Nanobody variants against a SUI1 homolog

The target was the protein translation factor SUI1 homolog from Natrialbaceae.

Target sequence: MANEDDELEDMLEELDSQGDLDASQQLLSIRTESRRYDKPVTIVEGFDLPKSDLKSIASDLKSSLGTGGTVGEDHIELQGDHRDRVPDLLREHGFDVGT

Starting nanobody, numbered sequentially along the chain: EVQLVESGGGLVQPGGSLRLSCAASGFTFERFNMYWVRQAPGKGLEWVATISAKTGSTYYVDSVKGRFTISRDNAKKSLYLQMNSLRAEDTAVYYCARFQYTYILRSGERKKRLYRGQGTLVTVSS

Every structure and binding outcome here came from prediction, and none was measured.

Mutant 1. Q100T with Y103D probably impaired binding relative to the starting design, which remained the reference, meaning the best design so far. In the binder's CDR3 loop, Q100 had only grazed the target's Q25 and Q26, while Y103 had rested against target L49, I57 and F95 and hydrogen-bonded to D53. The mutant could not be placed reliably on the target. Aspartate plausibly suited neither the oily patch nor the negative charge of D53, though it was not tested alone.

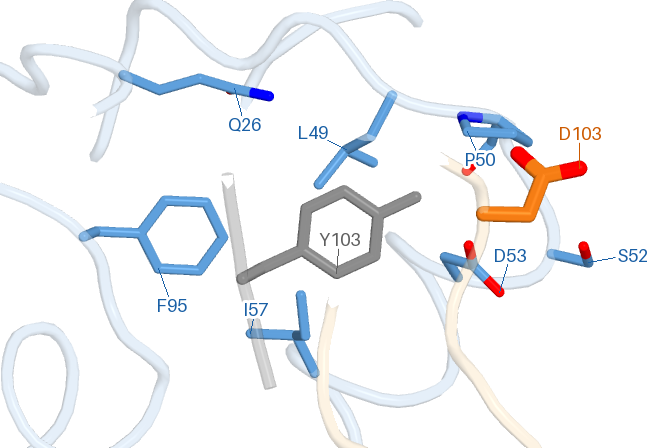
Y103D laid onto the earlier pose near target L49, D53, I57 and F95, with the old side chain gray, the new one orange and target residues blue. Only one of the repeated predictions is pictured each time, with dashes for its possible hydrogen bonds; some don't hold up in repeat predictions, and the text doesn't count them.

Mutant 2. The predicted interaction of the I104L variant lost strength against the reference. The binder's I104, in CDR3, had leaned on the target's H93 and hydrogen-bonded to it through the backbone. Leucine has the same atoms but branches farther from the main chain, which may have altered the loop's preferred shape in this sequence. No dependable pose emerged to check that idea.

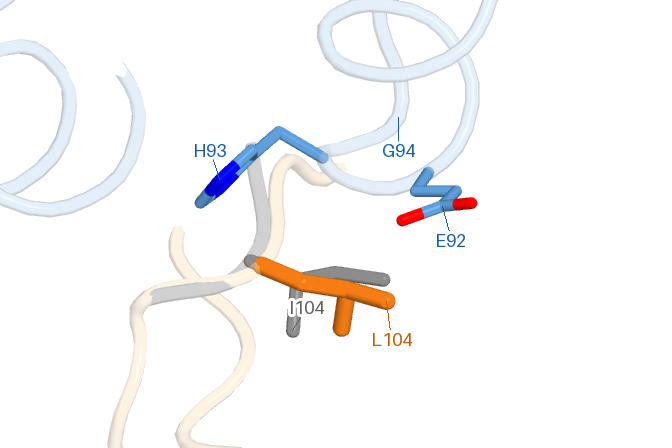
I104L beside target E92, H93 and G94.

Mutant 3. When the binder took on Y35K and Q100H, the computed result was a loss of binding. Y35, in CDR1, had covered the target's L12 and hydrogen-bonded to its D16, whereas the binder's Q100 had made only glancing contact. The mutant's position was uncertain. Losing the ring over L12 was a possible cause, but the two edits could not be separated.

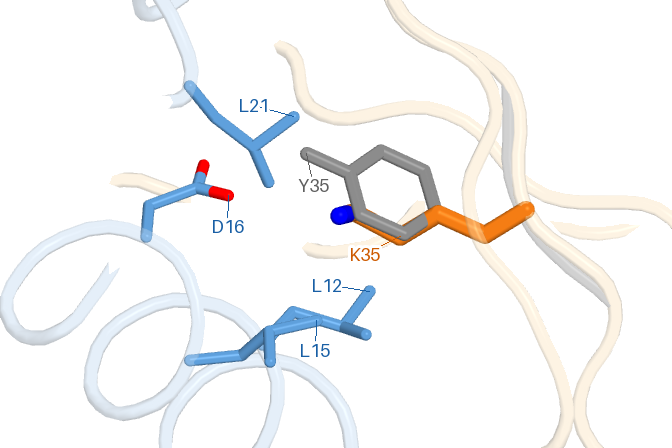
Y35K laid onto the earlier pose near target L12, L15, D16 and L21.

Mutant 4. The likely effect of R98T with K111D was that binding got weaker. Both CDR3 residues had formed salt bridges, R98 with the target's D48 and K111 with its D53. One edit removed a positive charge and the other reversed one, presumably a poor match for this acidic surface, although the mutant gave no trustworthy complex to inspect.

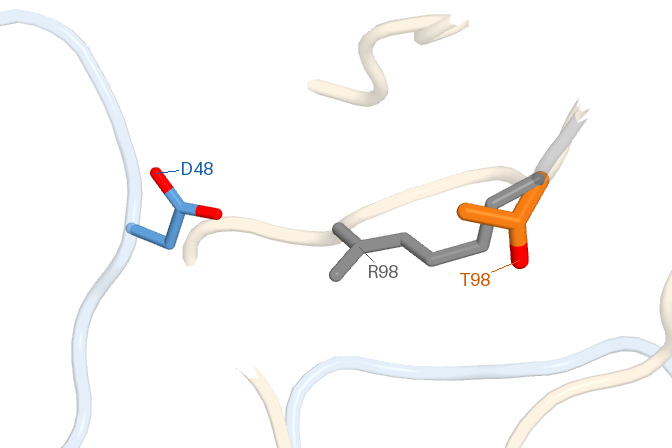
R98T laid onto the earlier pose beside target D48.

Mutant 5. With Y101F, Y103R and R113F introduced into CDR3, we saw tighter predicted binding, and this became the reference. F101 kept the contact with target E13 and added Q25. R103 left the patch around target I57 to hydrogen-bond with the backbones of E92 and H93, taking over the H93 pairing from the binder's I104. F113 traded a salt bridge to target D48 for nonpolar contact with L49 and P50. In CDR1, R31 also gained hydrogen bonds to target L27 and S29. The interface appeared to have resettled, so no single edit earned the credit.

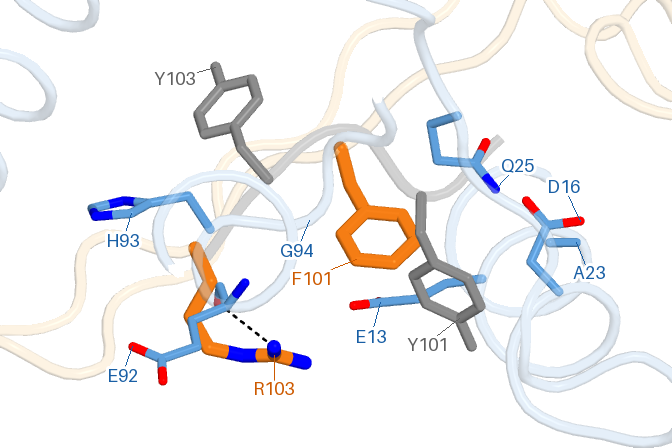
Y103R and Y101F with target E13, Q25, E92 and H93.

Mutant 6. Once R31I and R103Q were made, the binder was predicted to bind the target far worse. R31 had hydrogen-bonded to the target's L27 and S29 and touched G46, while R103 had held target E92 and H93. No reliable arrangement replaced these contacts. Isoleucine cannot make side-chain hydrogen bonds, and both edits removed positive charge facing an acidic protein, so either could have contributed.

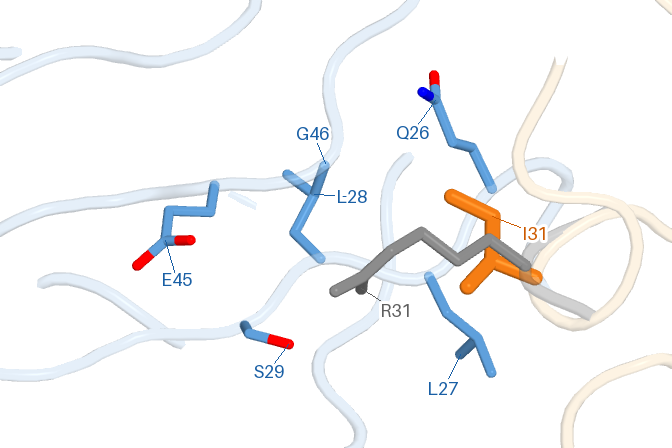
R31I laid onto the earlier pose near target L27, S29 and G46.

Mutant 7. R31Y with Q100T probably impaired binding severely. In the reference, the binder's Q100 lay against target Q25 and hydrogen-bonded to the backbone of D48. Threonine may have been too short for that role, and a rigid tyrosine may have been a poor substitute for arginine beside target L27 and S29. The mutant's placement was too doubtful to tell.

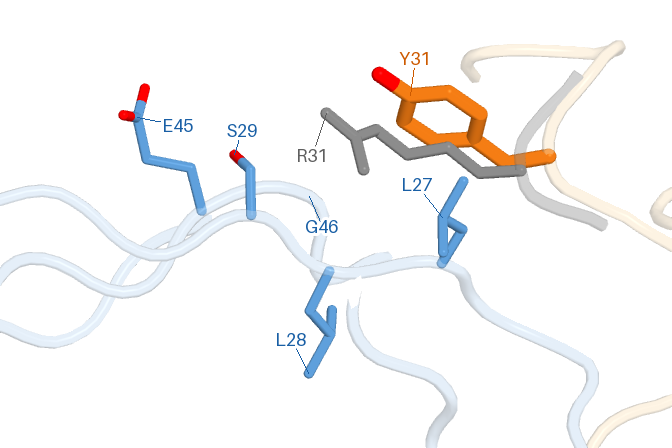
R31Y with target L27, S29, E45 and G46.

Mutant 8. The modelled interaction of the R103Y and I104L variant gained strength over the reference, and both edits were carried forward. Y103 kept the backbone pairing with target H93, while position 104 moved from target S56 to the hydrophobic I57, a natural partner for leucine. I104L had been unfavorable in mutant 2, when that position faced H93, so its value seemed to depend on how the loop sat.

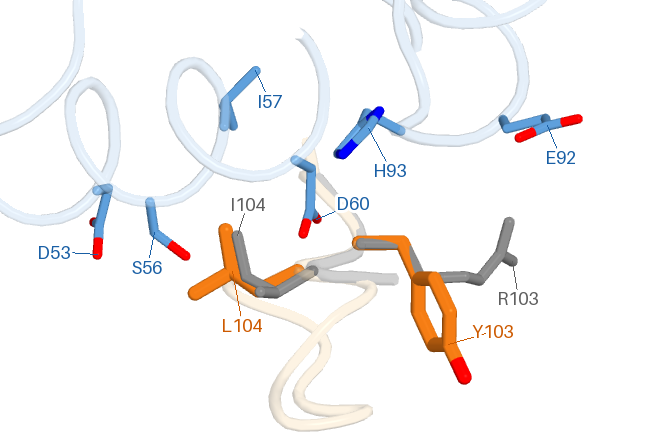
R103Y and I104L with target S56, I57, E92 and H93.

Mutant 9. When the binder took on F27T and Y35L in CDR1, the predicted result was a large loss of binding. F27 had only brushed the target's D48, and Y35 had rested on its L12. The mutant found no convincing pose. These sparse contacts did not explain so large a drop, though the rings may also have supported the nanobody's own structure.

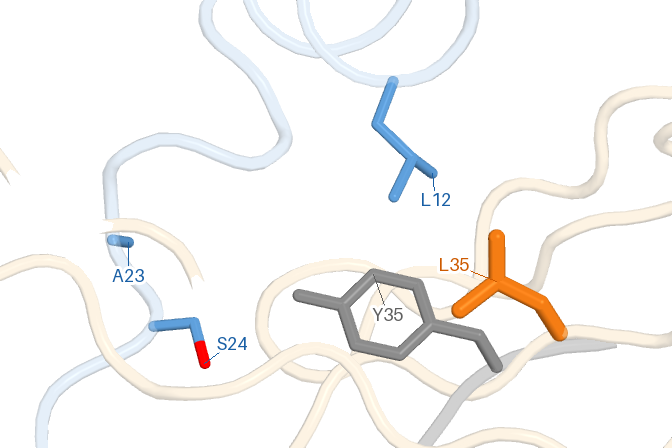
Y35L near target L12, A23 and S24.

Mutant 10. The likely effect of Y35L with F101H was that binding got much weaker. The binder's Y35 had touched target L12, and its F101 had touched target D16, but the new contacts could not be assigned with confidence. Every replacement of Y35 had now accompanied a setback, which suggested a role for the tyrosine, although another edit was always present.

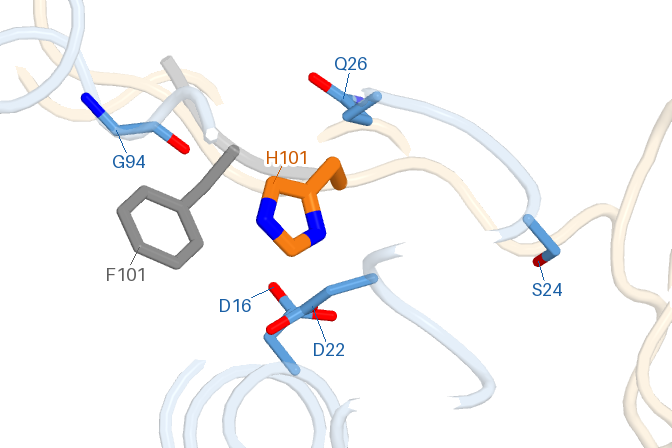
F101H near target D16, D22, S24 and Q26.

Mutant 11. With T102L and L104E introduced, we saw far looser predicted binding. In CDR3, T102 had sat against the target's F95 and L104 against its I57. Putting glutamate beside a hydrophobic residue could carry a steep cost, since a charge must shed water to be buried. Without a credible pose or separate edits, that remained an inference.

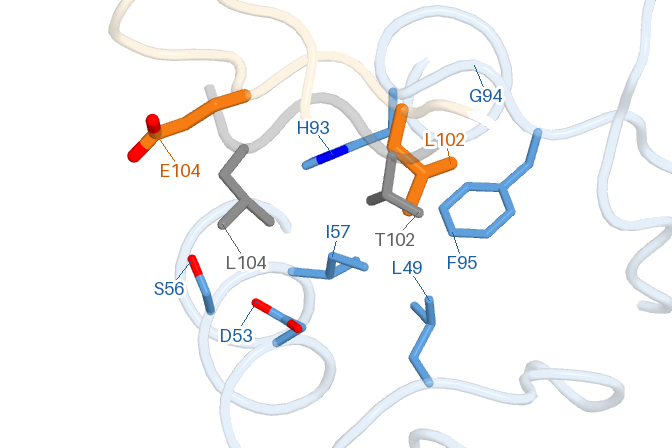
T102L and L104E with target L49, D53, I57 and F95.

Mutant 12. Once F101V was made, the binder was expected to bind the target better, and this became the reference. F101 had pressed against the target's D16, whereas valine only skimmed E13, H93 and G94. The gain belonged to this single edit, yet no substantial new contact explained it. Perhaps the smaller side chain let CDR3 settle more comfortably.

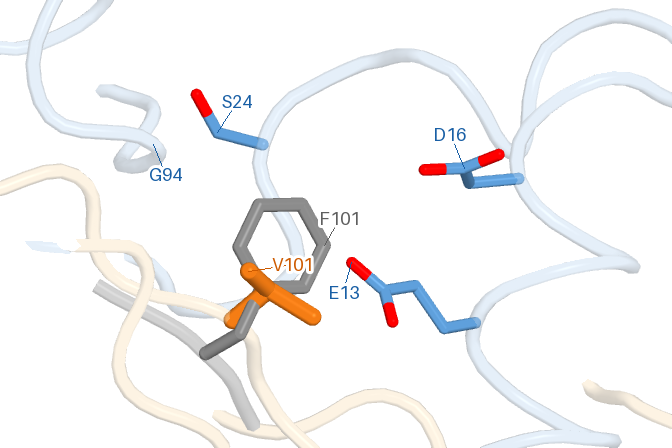
F101V with target E13, D16, S24 and G94.

Mutant 13. K112R probably made no real difference to binding and was not kept. This CDR3 lysine already formed salt bridges with the target's D10 and E13. Arginine retained them and added E9, and contacts appeared elsewhere, including a hydrogen bond from the binder's N33 to the backbone of target S24. Either positive side chain seemed adequate for this acidic stretch.

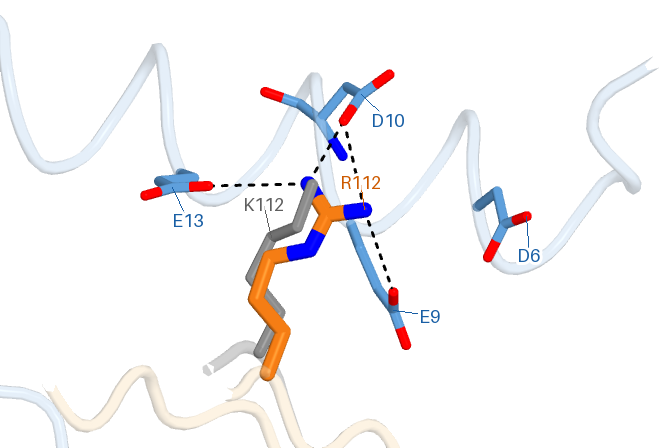
K112R with target D6, E9, D10 and E13.

Mutant 14. The computed interaction of the F32T and Y59R variant lost a great deal of strength against the reference. F32, in CDR1, had lain against target Q26, and Y59, in CDR2, against target L21. The mutant had no well-defined position on the target. Swapping broad rings for a small polar residue and a charged one may have removed useful packing outside CDR3.

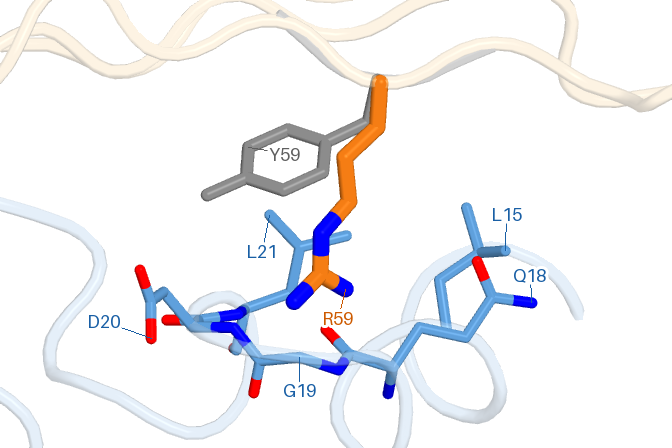
Y59R laid onto the earlier pose near target L15, D20 and L21.

Mutant 15. When the binder took on F27E and V101I, the predicted result was a heavy loss of binding. Position 27 went from faint contact with target D48 to no consistent contact, while I101 leaned more firmly on target E13 than valine had. The binder's A53 and K54 both lost their hold on target L27. Glutamate may have unsettled CDR1, or the extra bulk at 101 may have shifted the fit.

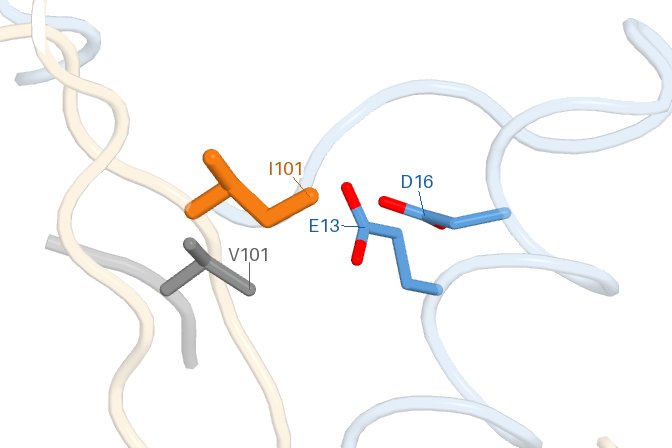
V101I beside target E13 and D16.

Mutant 16. The likely effect of Y103L with R106G was that binding got weaker. L103 preserved the backbone pairing with target H93 but lost the ring's packing against H93 and G94. G106 kept a backbone hydrogen bond to target D60, but gave up arginine's hydrogen bonds to S59 and its packing against both residues. Backbone bonds alone were apparently insufficient along this part of CDR3.

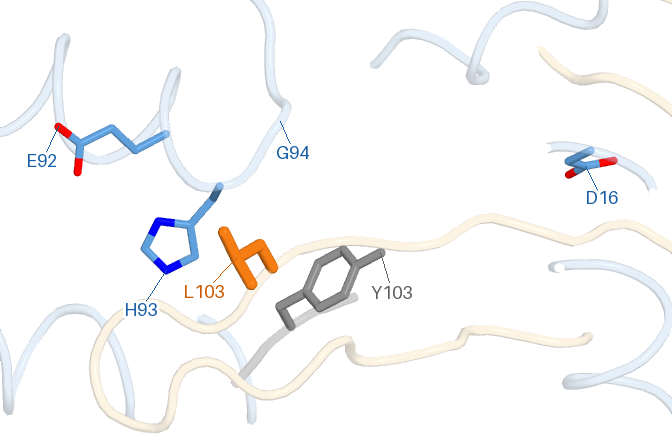
Y103L with target D16, E92, H93 and G94.

Mutant 17. With T102Y and F113R introduced, we saw tighter modelled binding, and both edits entered the reference. Y102 kept threonine's contacts with target L49 and F95 and also reached D53 with a hydrogen bond, much as the binder's Y103 had at the start. R113 stayed against target P50 but left L49, and the binder's R110 gained packing against target E13. A ring tipped with a hydroxyl seemed well suited to an oily patch with an acidic rim, though the restored charge at 113 may also have helped.

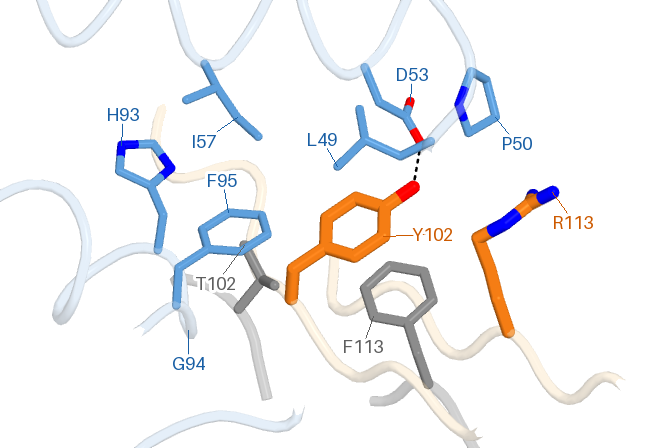
T102Y and F113R with target L49, P50, D53 and F95.

Mutant 18. Once Y103W was made, the binder was predicted to bind about equally well, so tyrosine stayed. Tryptophan reproduced the backbone pairing with target H93 and the packing against H93 and G94, and the binder's R106 gained a hydrogen bond to the backbone of target S59. Tyrosine's ring apparently already covered the useful surface.

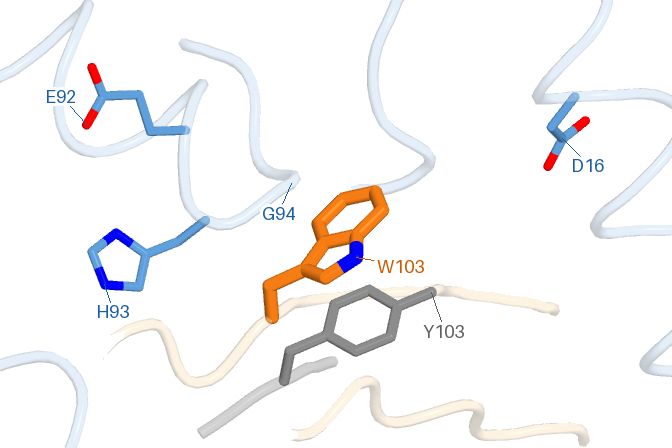
Y103W with target D16, E92, H93 and G94.

Mutant 19. L104D with R110S probably impaired binding greatly. L104 had nestled against the target's D53 and I57, but aspartate made no lasting contact, plausibly repelled by the first and mismatched with the second. S110 made only a hydrogen bond to target E13, where arginine had supplied packing and a salt bridge. The binder's A53 also slipped off target L27, and a new salt bridge from its R113 to target D53 did not compensate.

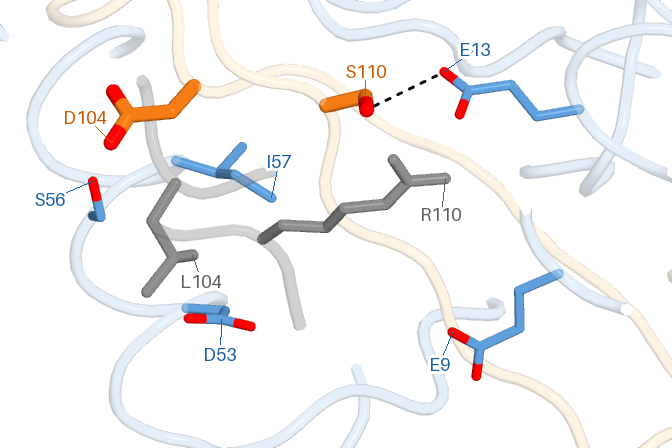
L104D and R110S with target E13, D53, S56 and I57.

The best design overall was mutant 17: EVQLVESGGGLVQPGGSLRLSCAASGFTFERFNMYWVRQAPGKGLEWVATISAKTGSTYYVDSVKGRFTISRDNAKKSLYLQMNSLRAEDTAVYYCARFQVYYLLRSGERKKRLYRGQGTLVTVSS

It differed from the start by Y101V, T102Y and I104L, since positions 103 and 113 had returned to their original residues. Its predicted binding was far better than that of the starting design, and its interface was modelled with confidence.

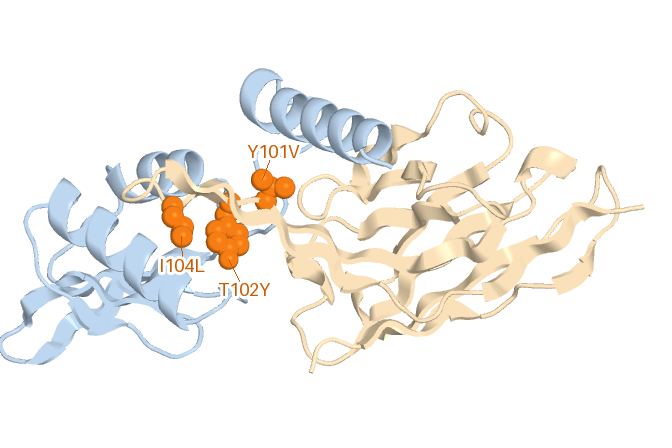
The whole final complex, with the target pale blue, the binder pale orange and the side chains changed by Y101V, T102Y and I104L as orange spheres.

The predictions favored a CDR3 that covered the target's hydrophobic L49, I57 and F95 while accommodating the neighboring D53. In the binder, that meant tyrosine at 102, leucine at 104, and an aromatic residue at 103, either tyrosine or tryptophan, with its backbone paired to target H93. At 101, a small valine did better than phenylalanine, the only gain traced to a single edit.

Around that core, the favored binder met acidic residues with positive side chains: R98 at target D48, R106 at S59 and D60, R110 at E13, K111 at D53, and K54 at D96. Its R31 supplied hydrogen bonds to target L27 and S29, while the rings of F32 and Y59 covered target Q26 and L21.

The predictions argued against acidic residues at binder positions 27, 103, 104 and 111, against replacing R31 or stripping the CDR3 arginines at 98, 106 and 110, and against losing the rings at 27, 32, 35 and 59. Those warnings came from combined edits, often without a reliable pose, so each was tentative for any one position. Extra bulk at 103 or another salt bridge at 112 brought no clear predicted benefit.